# Side-chain swaps in a minibinder for a Euzebya TetR regulator

The target was a TetR family transcriptional regulator from Euzebya.

Target sequence: MQFNTTSPEISATRAALLTRAEAMAQSLPWHEVTMSKLAQSAGVSRQTVYNEFGNKQGLARAIALVVAQRLLVDFNEAAAAEHDLHGALAAGLVSAFEHADATPLVHAVLTGQSGNGLLTVVTTDASEILETAGGAITHMVLDRWPVHDRAAVEIVAELAIRLFVSHLLQPGPSRRVTAARIATIALAALEHGQELVAAAENRVG

Starting minibinder: SMNSYQALDRFFIAFNKKAAAMDELHALEAAGDGGKSDGRMKELRAEIKKLRKQMDENNPLWRKLMKEEAQ

Co-folded model of the target and the binder:
Amino acid sequence: MQFNTTSPEISATRAALLTRAEAMAQSLPWHEVTMSKLAQSAGVSRQTVYNEFGNKQGLARAIALVVAQRLLVDFNEAAAAEHDLHGALAAGLVSAFEHADATPLVHAVLTGQSGNGLLTVVTTDASEILETAGGAITHMVLDRWPVHDRAAVEIVAELAIRLFVSHLLQPGPSRRVTAARIATIALAALEHGQELVAAAENRVG
Amino acid sequence: SMNSYQALDRFFIAFNKKAAAMDELHALEAAGDGGKSDGRMKELRAEIKKLRKQMDENNPLWRKLMKEEAQ
């Protein structure tokens, strides 16, 4: 669920590599992105790049995580400015939509529309990324509205993220209307939080 | 100088620590032990407040750095 509870801060080297990798992923088809090209672009050895990311799939996973983190920070800032849960969710989603619309790499990673290799990695790791982002949104909500059942918020957060991604692929009437609809559905579902949790747990048992 | 991804990472380090504190606080509140955990719960609330401040500091910082790096 959590991004980094026990790990040290990201190194300056890894941060610089991510900056270069993001630029490469925006300008090249994924199959043309190589660990060697990244090393050359960043002025470091190939071993340094392998030490940071393991392999090309690990690099793709790191890019996808950073993309999710950027959106979550935007969501958090916009949501914090609102007084009630509906407003917070709607504003957070609008901010996330605006970021994704302004940044082709973010859109491509989330929808799989531009890079062949990135789509494969996102599909394979989609449950981990969704779980991490869902957990983050859950904690953002419960920090301010702890009356809601945690398991119910987790289910609703995951569904809201899935609806968000769906609308990046197939846009609705407007980002503001779409965000408001998702927020309204989320709140209506939370009114039935016990039923949501019971349905999910009964399938595990 | 600091890279935008370093600031972003600092935000999430604080966020994750806050999330863990919230999980512990929620568990203590659910247990309802008649006030035995009141001292710990007060410490957790103070810690959550401090971590939220750290998040608020790094949020505008990473945006500023990201804009500078894009130029």

All structures and binding effects below are model predictions, and experiments might tell a different story.

## Candidate 1: K17R

The swap K17R, in the binder's first helix, was predicted to leave binding about the same. Neither lysine nor arginine made lasting contact with the target, so exchanging one positive side chain for another probably had little to act on. The starting design remained the current lead.

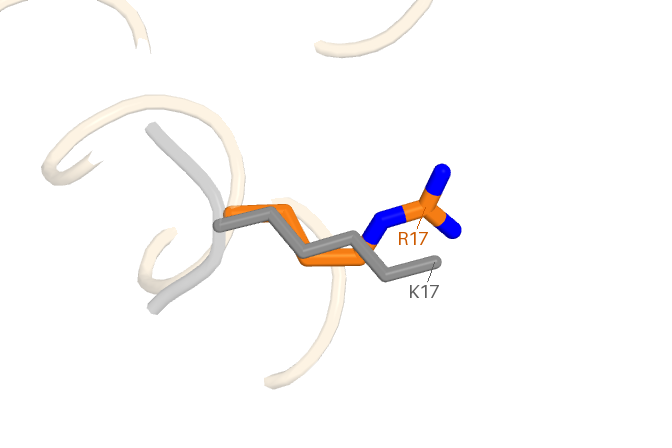
K17R, with no target residue near enough to draw; close-ups show the old side chain in gray, the new one in orange and target residues in blue. Dashes in these pictures mark polar contacts in a single prediction; the discussion ignores those that don't recur across predictions.

## Candidate 2: F12W and H26F

Together, F12W and H26F in the first helix were expected to enhance affinity. The binder's Phe12 had rested against the target's Gln69, Leu72 and Val73. The larger tryptophan kept those neighbors and also reached Phe3 and Ala136. Farther along the binder, His26 had lacked a stable partner, whereas Phe26 settled against the target's Leu142 and Pro146.

Both new rings covered additional nonpolar surface, a plausible source of the gain, although their contributions could not be separated. Both swaps were carried forward.

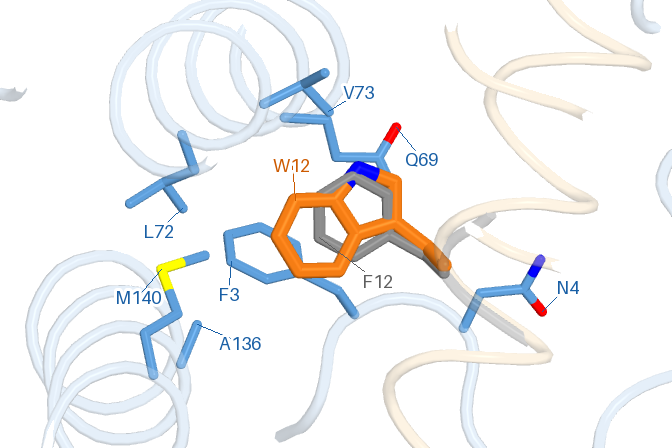
F12W among target residues including Phe3, Gln69, Leu72, Val73 and Ala136.

## Candidate 3: K17R

Tried again on the new lead, K17R ranked about level with it. Lys17 had no persistent contact, while the arginine just grazed the target's Thr5. Elsewhere, the binder's Leu8 came against the target's Arg70. These additions apparently counted for little, and the swap was not kept.

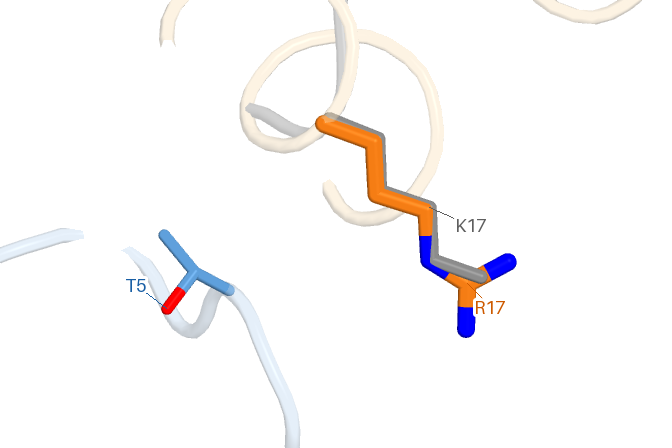
K17R beside the target's Thr5.

## Candidate 4: F11D and M22R

With F11D and M22R in its first helix, the binder was predicted to bind far worse. In the current lead, Phe11 lay against the target's Val73, and Met22 against its His139, Leu142 and Asp143. The variant could not be placed reliably on the target, so its contacts were unknown.

Each swap put a charge where a nonpolar side chain had been, and the cost of pulling charges away from water may explain the loss. Either or both could have been responsible, and both were dropped.

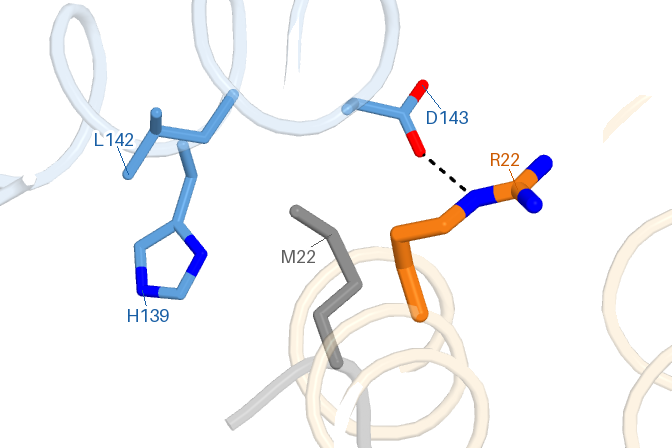
M22R with the target's His139, Leu142 and Asp143.

## Candidate 5: Y5F

Y5F, near the start of the first helix, made no clear difference to predicted affinity. Tyr5 had nestled among the target's Ala15, Leu18, Thr19, Val66 and Arg70, with hydrogen bonds to Glu22, Arg70 and the backbone of Leu18. Phenylalanine, lacking the hydroxyl, lost those bonds but still touched Ala15, Leu18 and Val66.

This suggested that the ring mattered more than the hydroxyl, whose bonds to the target may merely have replaced bonds to water. The current lead kept Tyr5.

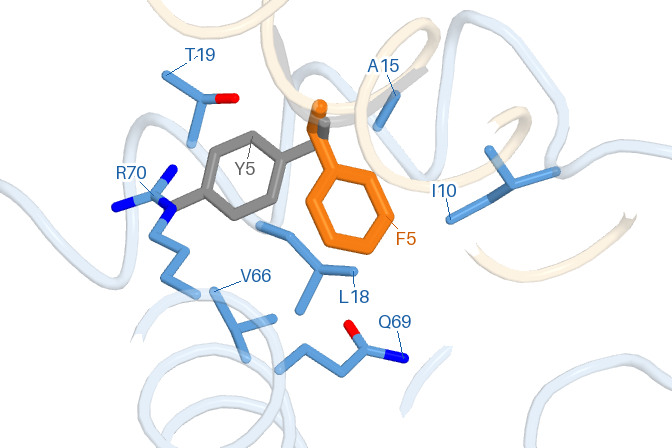
Y5F with target residues including Ala15, Leu18, Thr19, Val66 and Arg70.

## Candidate 6: F11Y

The calculation favored F11Y, a single swap in the first helix. Like the phenylalanine before it, Tyr11 leaned on the target's Val73, but it also formed a hydrogen bond to Asn76. Elsewhere, the binder's Tyr5 lost its packing against the target's Arg70.

The likeliest explanation was that tyrosine suited a spot with nonpolar and polar neighbors close together, adding a bond while preserving the ring contact. A hydroxyl that seemed dispensable at position 5 thus appeared useful at position 11. Tyr11 joined the current lead.

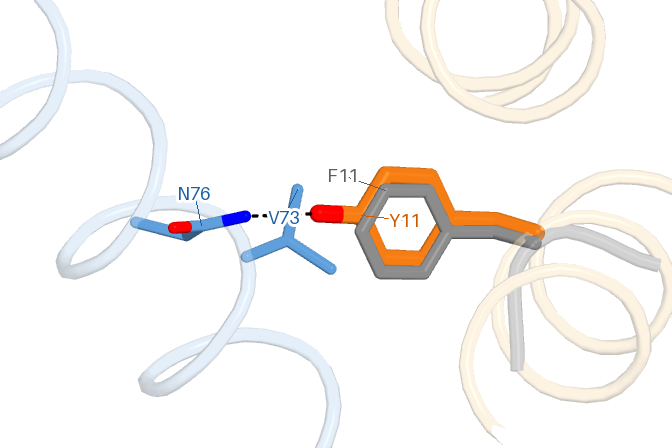
F11Y next to the target's Val73 and Asn76.

## Candidate 7: R10Y and L44G

Pairing R10Y in the first helix with L44G in the second was expected to reduce affinity sharply. The binder's Arg10 had formed a salt bridge with the target's Glu9, and its Leu44 had touched the target's Phe3. No trustworthy bound arrangement emerged for the variant.

Tyrosine cannot supply arginine's charge, while glycine removes a nonpolar side chain and tends to destabilize helices. Any of these effects might have contributed, and the pair was discarded.

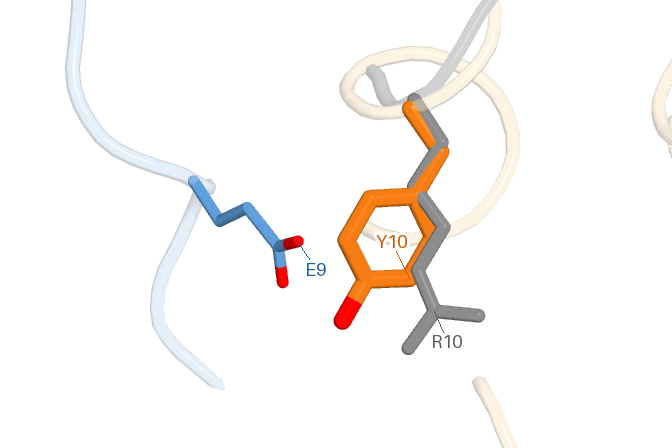
R10Y near the target's Glu9, with the variant laid onto the earlier design's pose.

## Candidate 8: K49E

Predicted binding was essentially unchanged by K49E. This swap reversed a charge in the second helix, but neither side chain engaged the target consistently, which probably explained the indifference. The current lead stayed as it was.

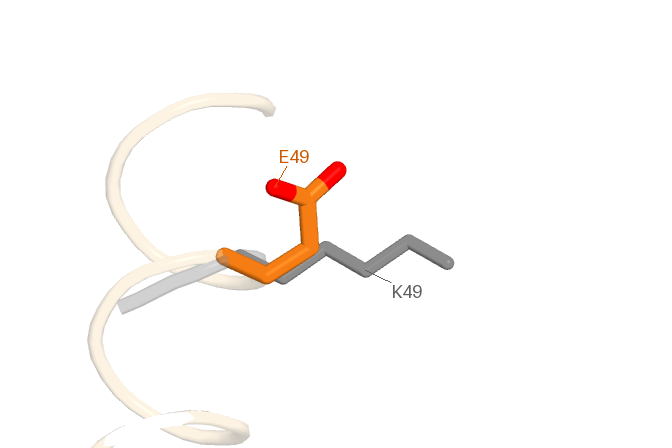
K49E, with no target residue close enough to show.

## Candidate 9: M41K

M41K, also in the second helix, was neither favored nor disfavored by the calculation. It traded a nonpolar side chain for a charged one, as the swaps in candidate 4 had done. Here, however, neither the old nor the new residue had a regular partner on the target, so there was presumably little to disrupt. Met41 was retained.

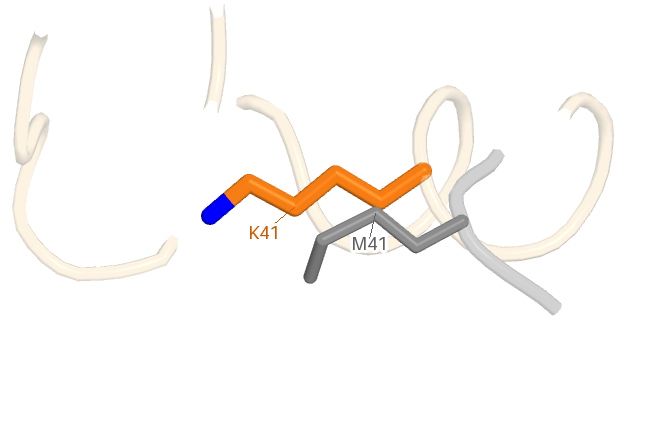
M41K, with no target residue within drawing distance.

## Candidate 10: A21V and R63M

The combination of A21V in the first helix and R63M in the second ranked lower than the current lead. Ala21 had touched the target's Phe3, a contact that the bulkier valine did not maintain. Arg63 had made salt bridges to the target's Asp74 and Glu77, and uncharged methionine found nothing to replace them.

Losing the charge pairing was a plausible cause, but valine, a branched residue less suited to helices than alanine, may have shared the blame. Neither swap was kept.

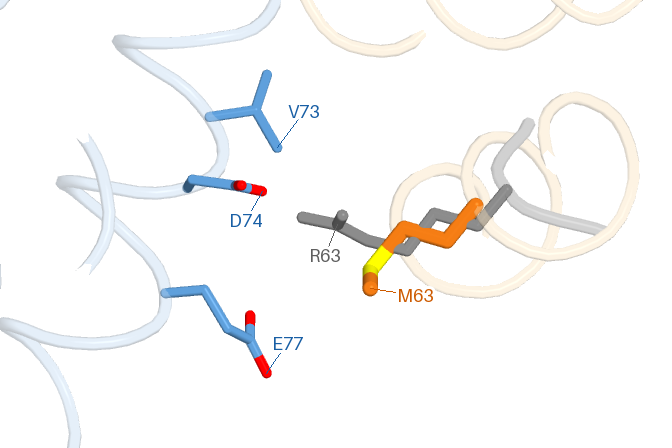
R63M with the target's Val73, Asp74 and Glu77.

## Candidate 11: E24L

The first-helix swap E24L left expected affinity roughly where it was. Glu24 had only brushed the target's Phe3, and leucine made no sustained contact at all. Extra hydrophobicity seemed to offer nothing without a surface to cover, and the current lead kept its glutamate.

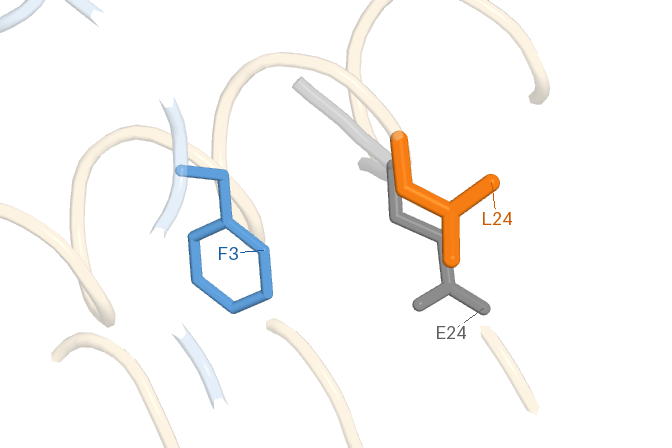
E24L near the target's Phe3.

## Candidate 12: D9L and R63K

D9L in the first helix and R63K in the second were together predicted to diminish binding greatly. Asp9 had hydrogen-bonded to the backbone of the target's Ile10. Leucine lay against Glu9 and Ile10, but its side chain could not make that bond. The binder's Tyr5 also lost hydrogen bonds to the target's Leu18 and Arg70, and its Ile13 parted from Glu9.

Lys63, by contrast, preserved the salt bridges to the target's Asp74 and Glu77. That made D9L the stronger suspect, though it was never tested alone. Both swaps were rejected.

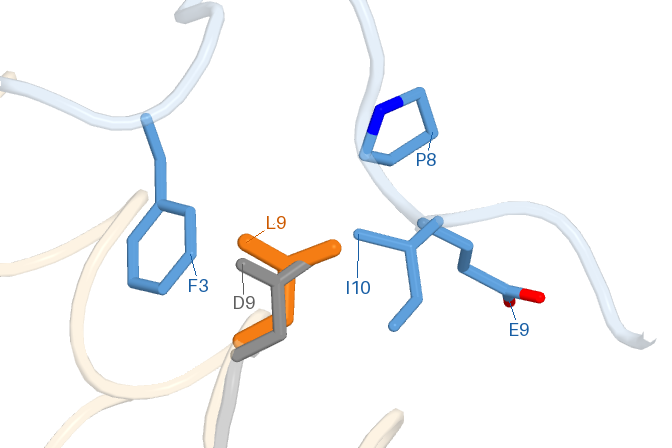
D9L with the target's Phe3, Pro8, Glu9 and Ile10.

## Candidate 13: F15L and E69D

The candidate carrying F15L and E69D ranked far lower. In the first helix, Phe15 had covered the target's Ala136, His139 and Met140, whereas the smaller leucine only skimmed Phe3 and Ala136. The binder's Trp12 picked up a contact with the target's Thr132, evidently without making up the difference.

Binder position 69, in the second helix, held no stable contact in either form. The lost aromatic packing was therefore the likelier cause, although the pairing left this unproven. Neither swap advanced.

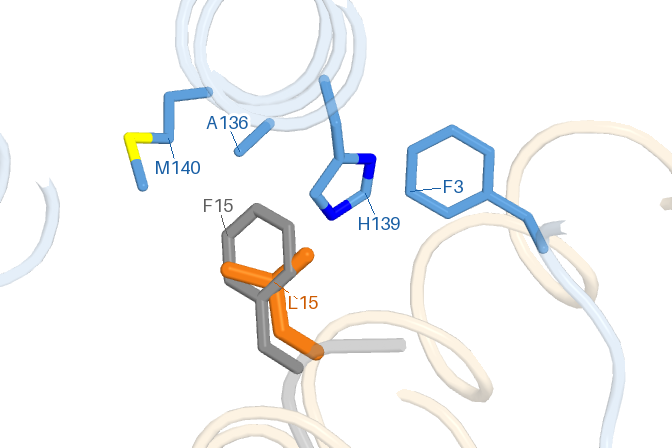
F15L with the target's Phe3, Ala136, His139 and Met140.

## Candidate 14: P60K and W62Y

Two swaps in the second helix, P60K and W62Y, were jointly predicted to boost binding. Position 60 had no enduring target contact before or after, and Tyr62 sat against the target's Arg70 and Val73 just as tryptophan had. These contacts did not explain the gain.

Elsewhere, the binder's Asn59 gained a hydrogen bond to the target's Glu77 and its Leu8 met Gln69, while its Asn3 lost contact with Ala15. Replacing a rigid proline or shrinking the ring may have let the helix settle differently. Both swaps entered the current lead.

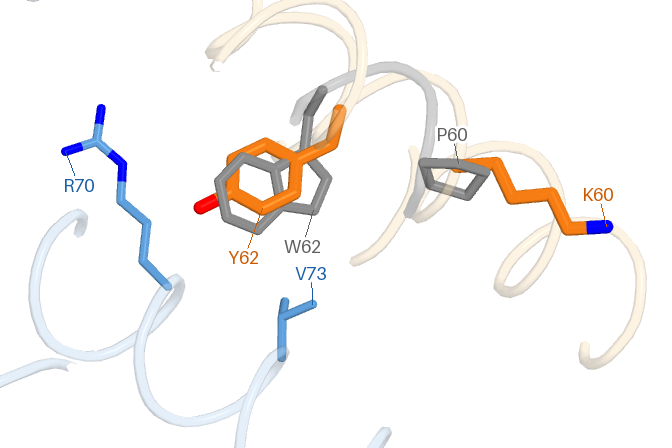
W62Y and P60K with the target's Arg70 and Val73.

## Candidate 15: F15Y and R52E

F15Y in the first helix, combined with R52E in the second, was disfavored by the calculation. Tyr15 still touched the target's Ala136 and His139 and added hydrogen bonds to the backbones of Gly135 and Ala136, but it lost Met140. Arg52 had formed a salt bridge with the target's Asp143, and glutamate put a negative charge beside that acid instead. The binder's Met22 and Phe26 also slipped off the target's Leu142 and Pro146, respectively.

Repulsion and poorer packing probably outweighed any benefit from the new bonds. The pair was set aside.

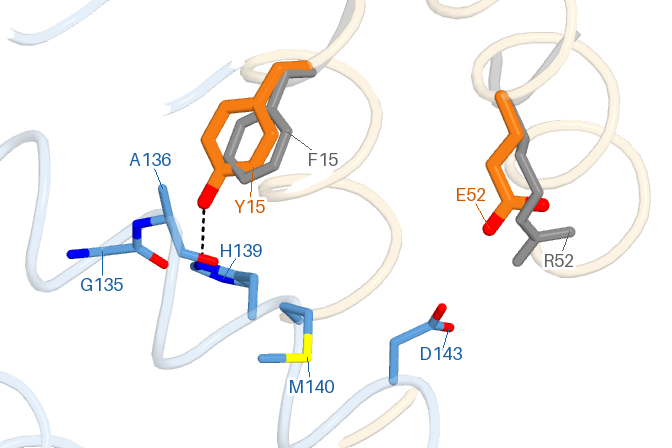
F15Y and R52E with the target's Gly135, Ala136, His139, Met140 and Asp143.

## Candidate 16: Y5F

Repeated on the updated lead, Y5F was again predicted to bind about equally well. The tyrosine's hydrogen bonds disappeared, but phenylalanine stayed seated among the target's Ala15, Leu18, Thr19, Glu22, Val66 and Arg70. The binder's Tyr62 gained a hydrogen bond to Arg70. Once more the ring seemed sufficient, and Tyr5 stayed in the current lead.

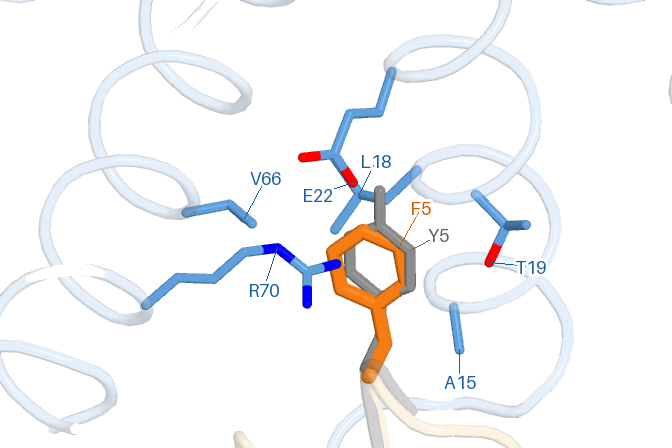
Y5F among the target's Ala15, Leu18, Thr19, Glu22, Val66 and Arg70.

## Candidate 17: Y5S and L8Y

The first-helix swaps Y5S and L8Y were expected to reduce affinity by a wide margin. The small serine held none of Tyr5's contacts. Leu8 had touched the target's Gln69, while Tyr8 lay on Arg70 and Val73 and hydrogen-bonded to the Arg70 backbone. The whole binder shifted, and its Gln6 and Asp9 lost hold of the target's Ile10.

Removing the ring at position 5 may have released an anchor, or added bulk at position 8 may have pushed the helix aside. Neither swap was adopted.

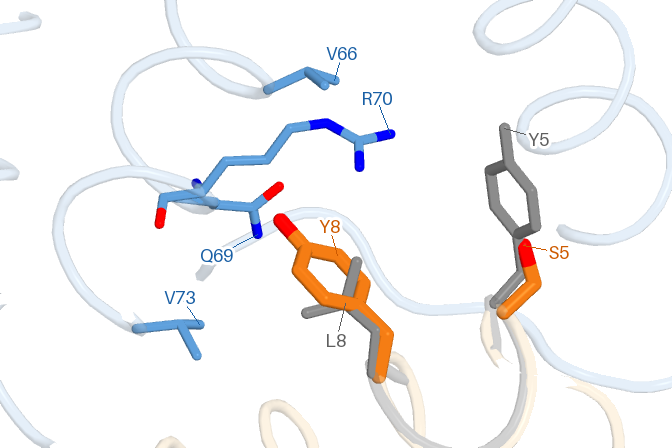
Y5S and L8Y with the target's Val66, Gln69, Arg70 and Val73, with the old binder laid onto the new pose.

## The final design

Candidate 14 was the best overall. It carried F11Y, F12W, H26F, P60K and W62Y and was predicted to bind far better than the starting design, with a confidently modelled interface.

Final sequence: SMNSYQALDRYWIAFNKKAAAMDELFALEAAGDGGKSDGRMKELRAEIKKLRKQMDENNKLYRKLMKEEAQ

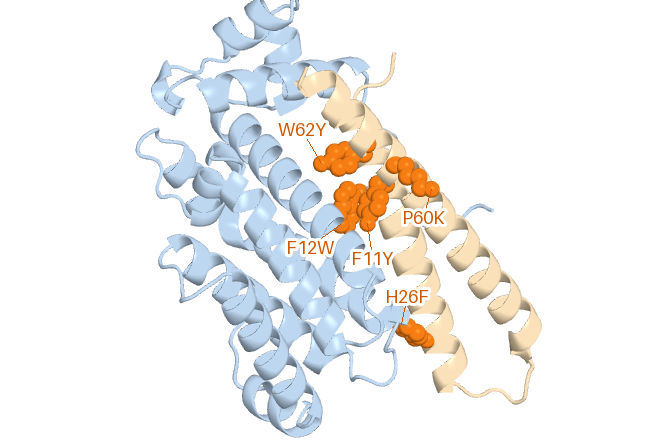
The final complex, with the target in pale blue, the binder in pale orange and side chains that differ from the start as orange spheres.

## What this target wants from a binder

The predictions favored a first helix rich in aromatic side chains. Binder position 5 accepted tyrosine or phenylalanine against the target's Ala15, Leu18 and Val66. Tyr11, the only gain traced to a single swap, served the target's Val73 and Asn76. The best design also set Trp12 against the target's Leu72, Val73 and Ala136, Phe15 against Ala136, His139 and Met140, and Met22 and Phe26 around Leu142. In the second helix, Lys60 and Tyr62 were favored as a pair.

Around those rings, the calculation preferred matched polar partners: the binder's Asp9 at the target's Ile10 backbone, Arg10 at Glu9, Arg52 at Asp143, and a positive residue at position 63 facing Asp74 and Glu77.

The predictions argued against shrinking the rings at binder positions 5 and 15, putting charges on nonpolar contacts, removing those polar pairings or placing glycine at position 44. Each warning came from paired swaps, so individual blame remained an inference. Single swaps at positions with little or no target contact offered no predicted benefit.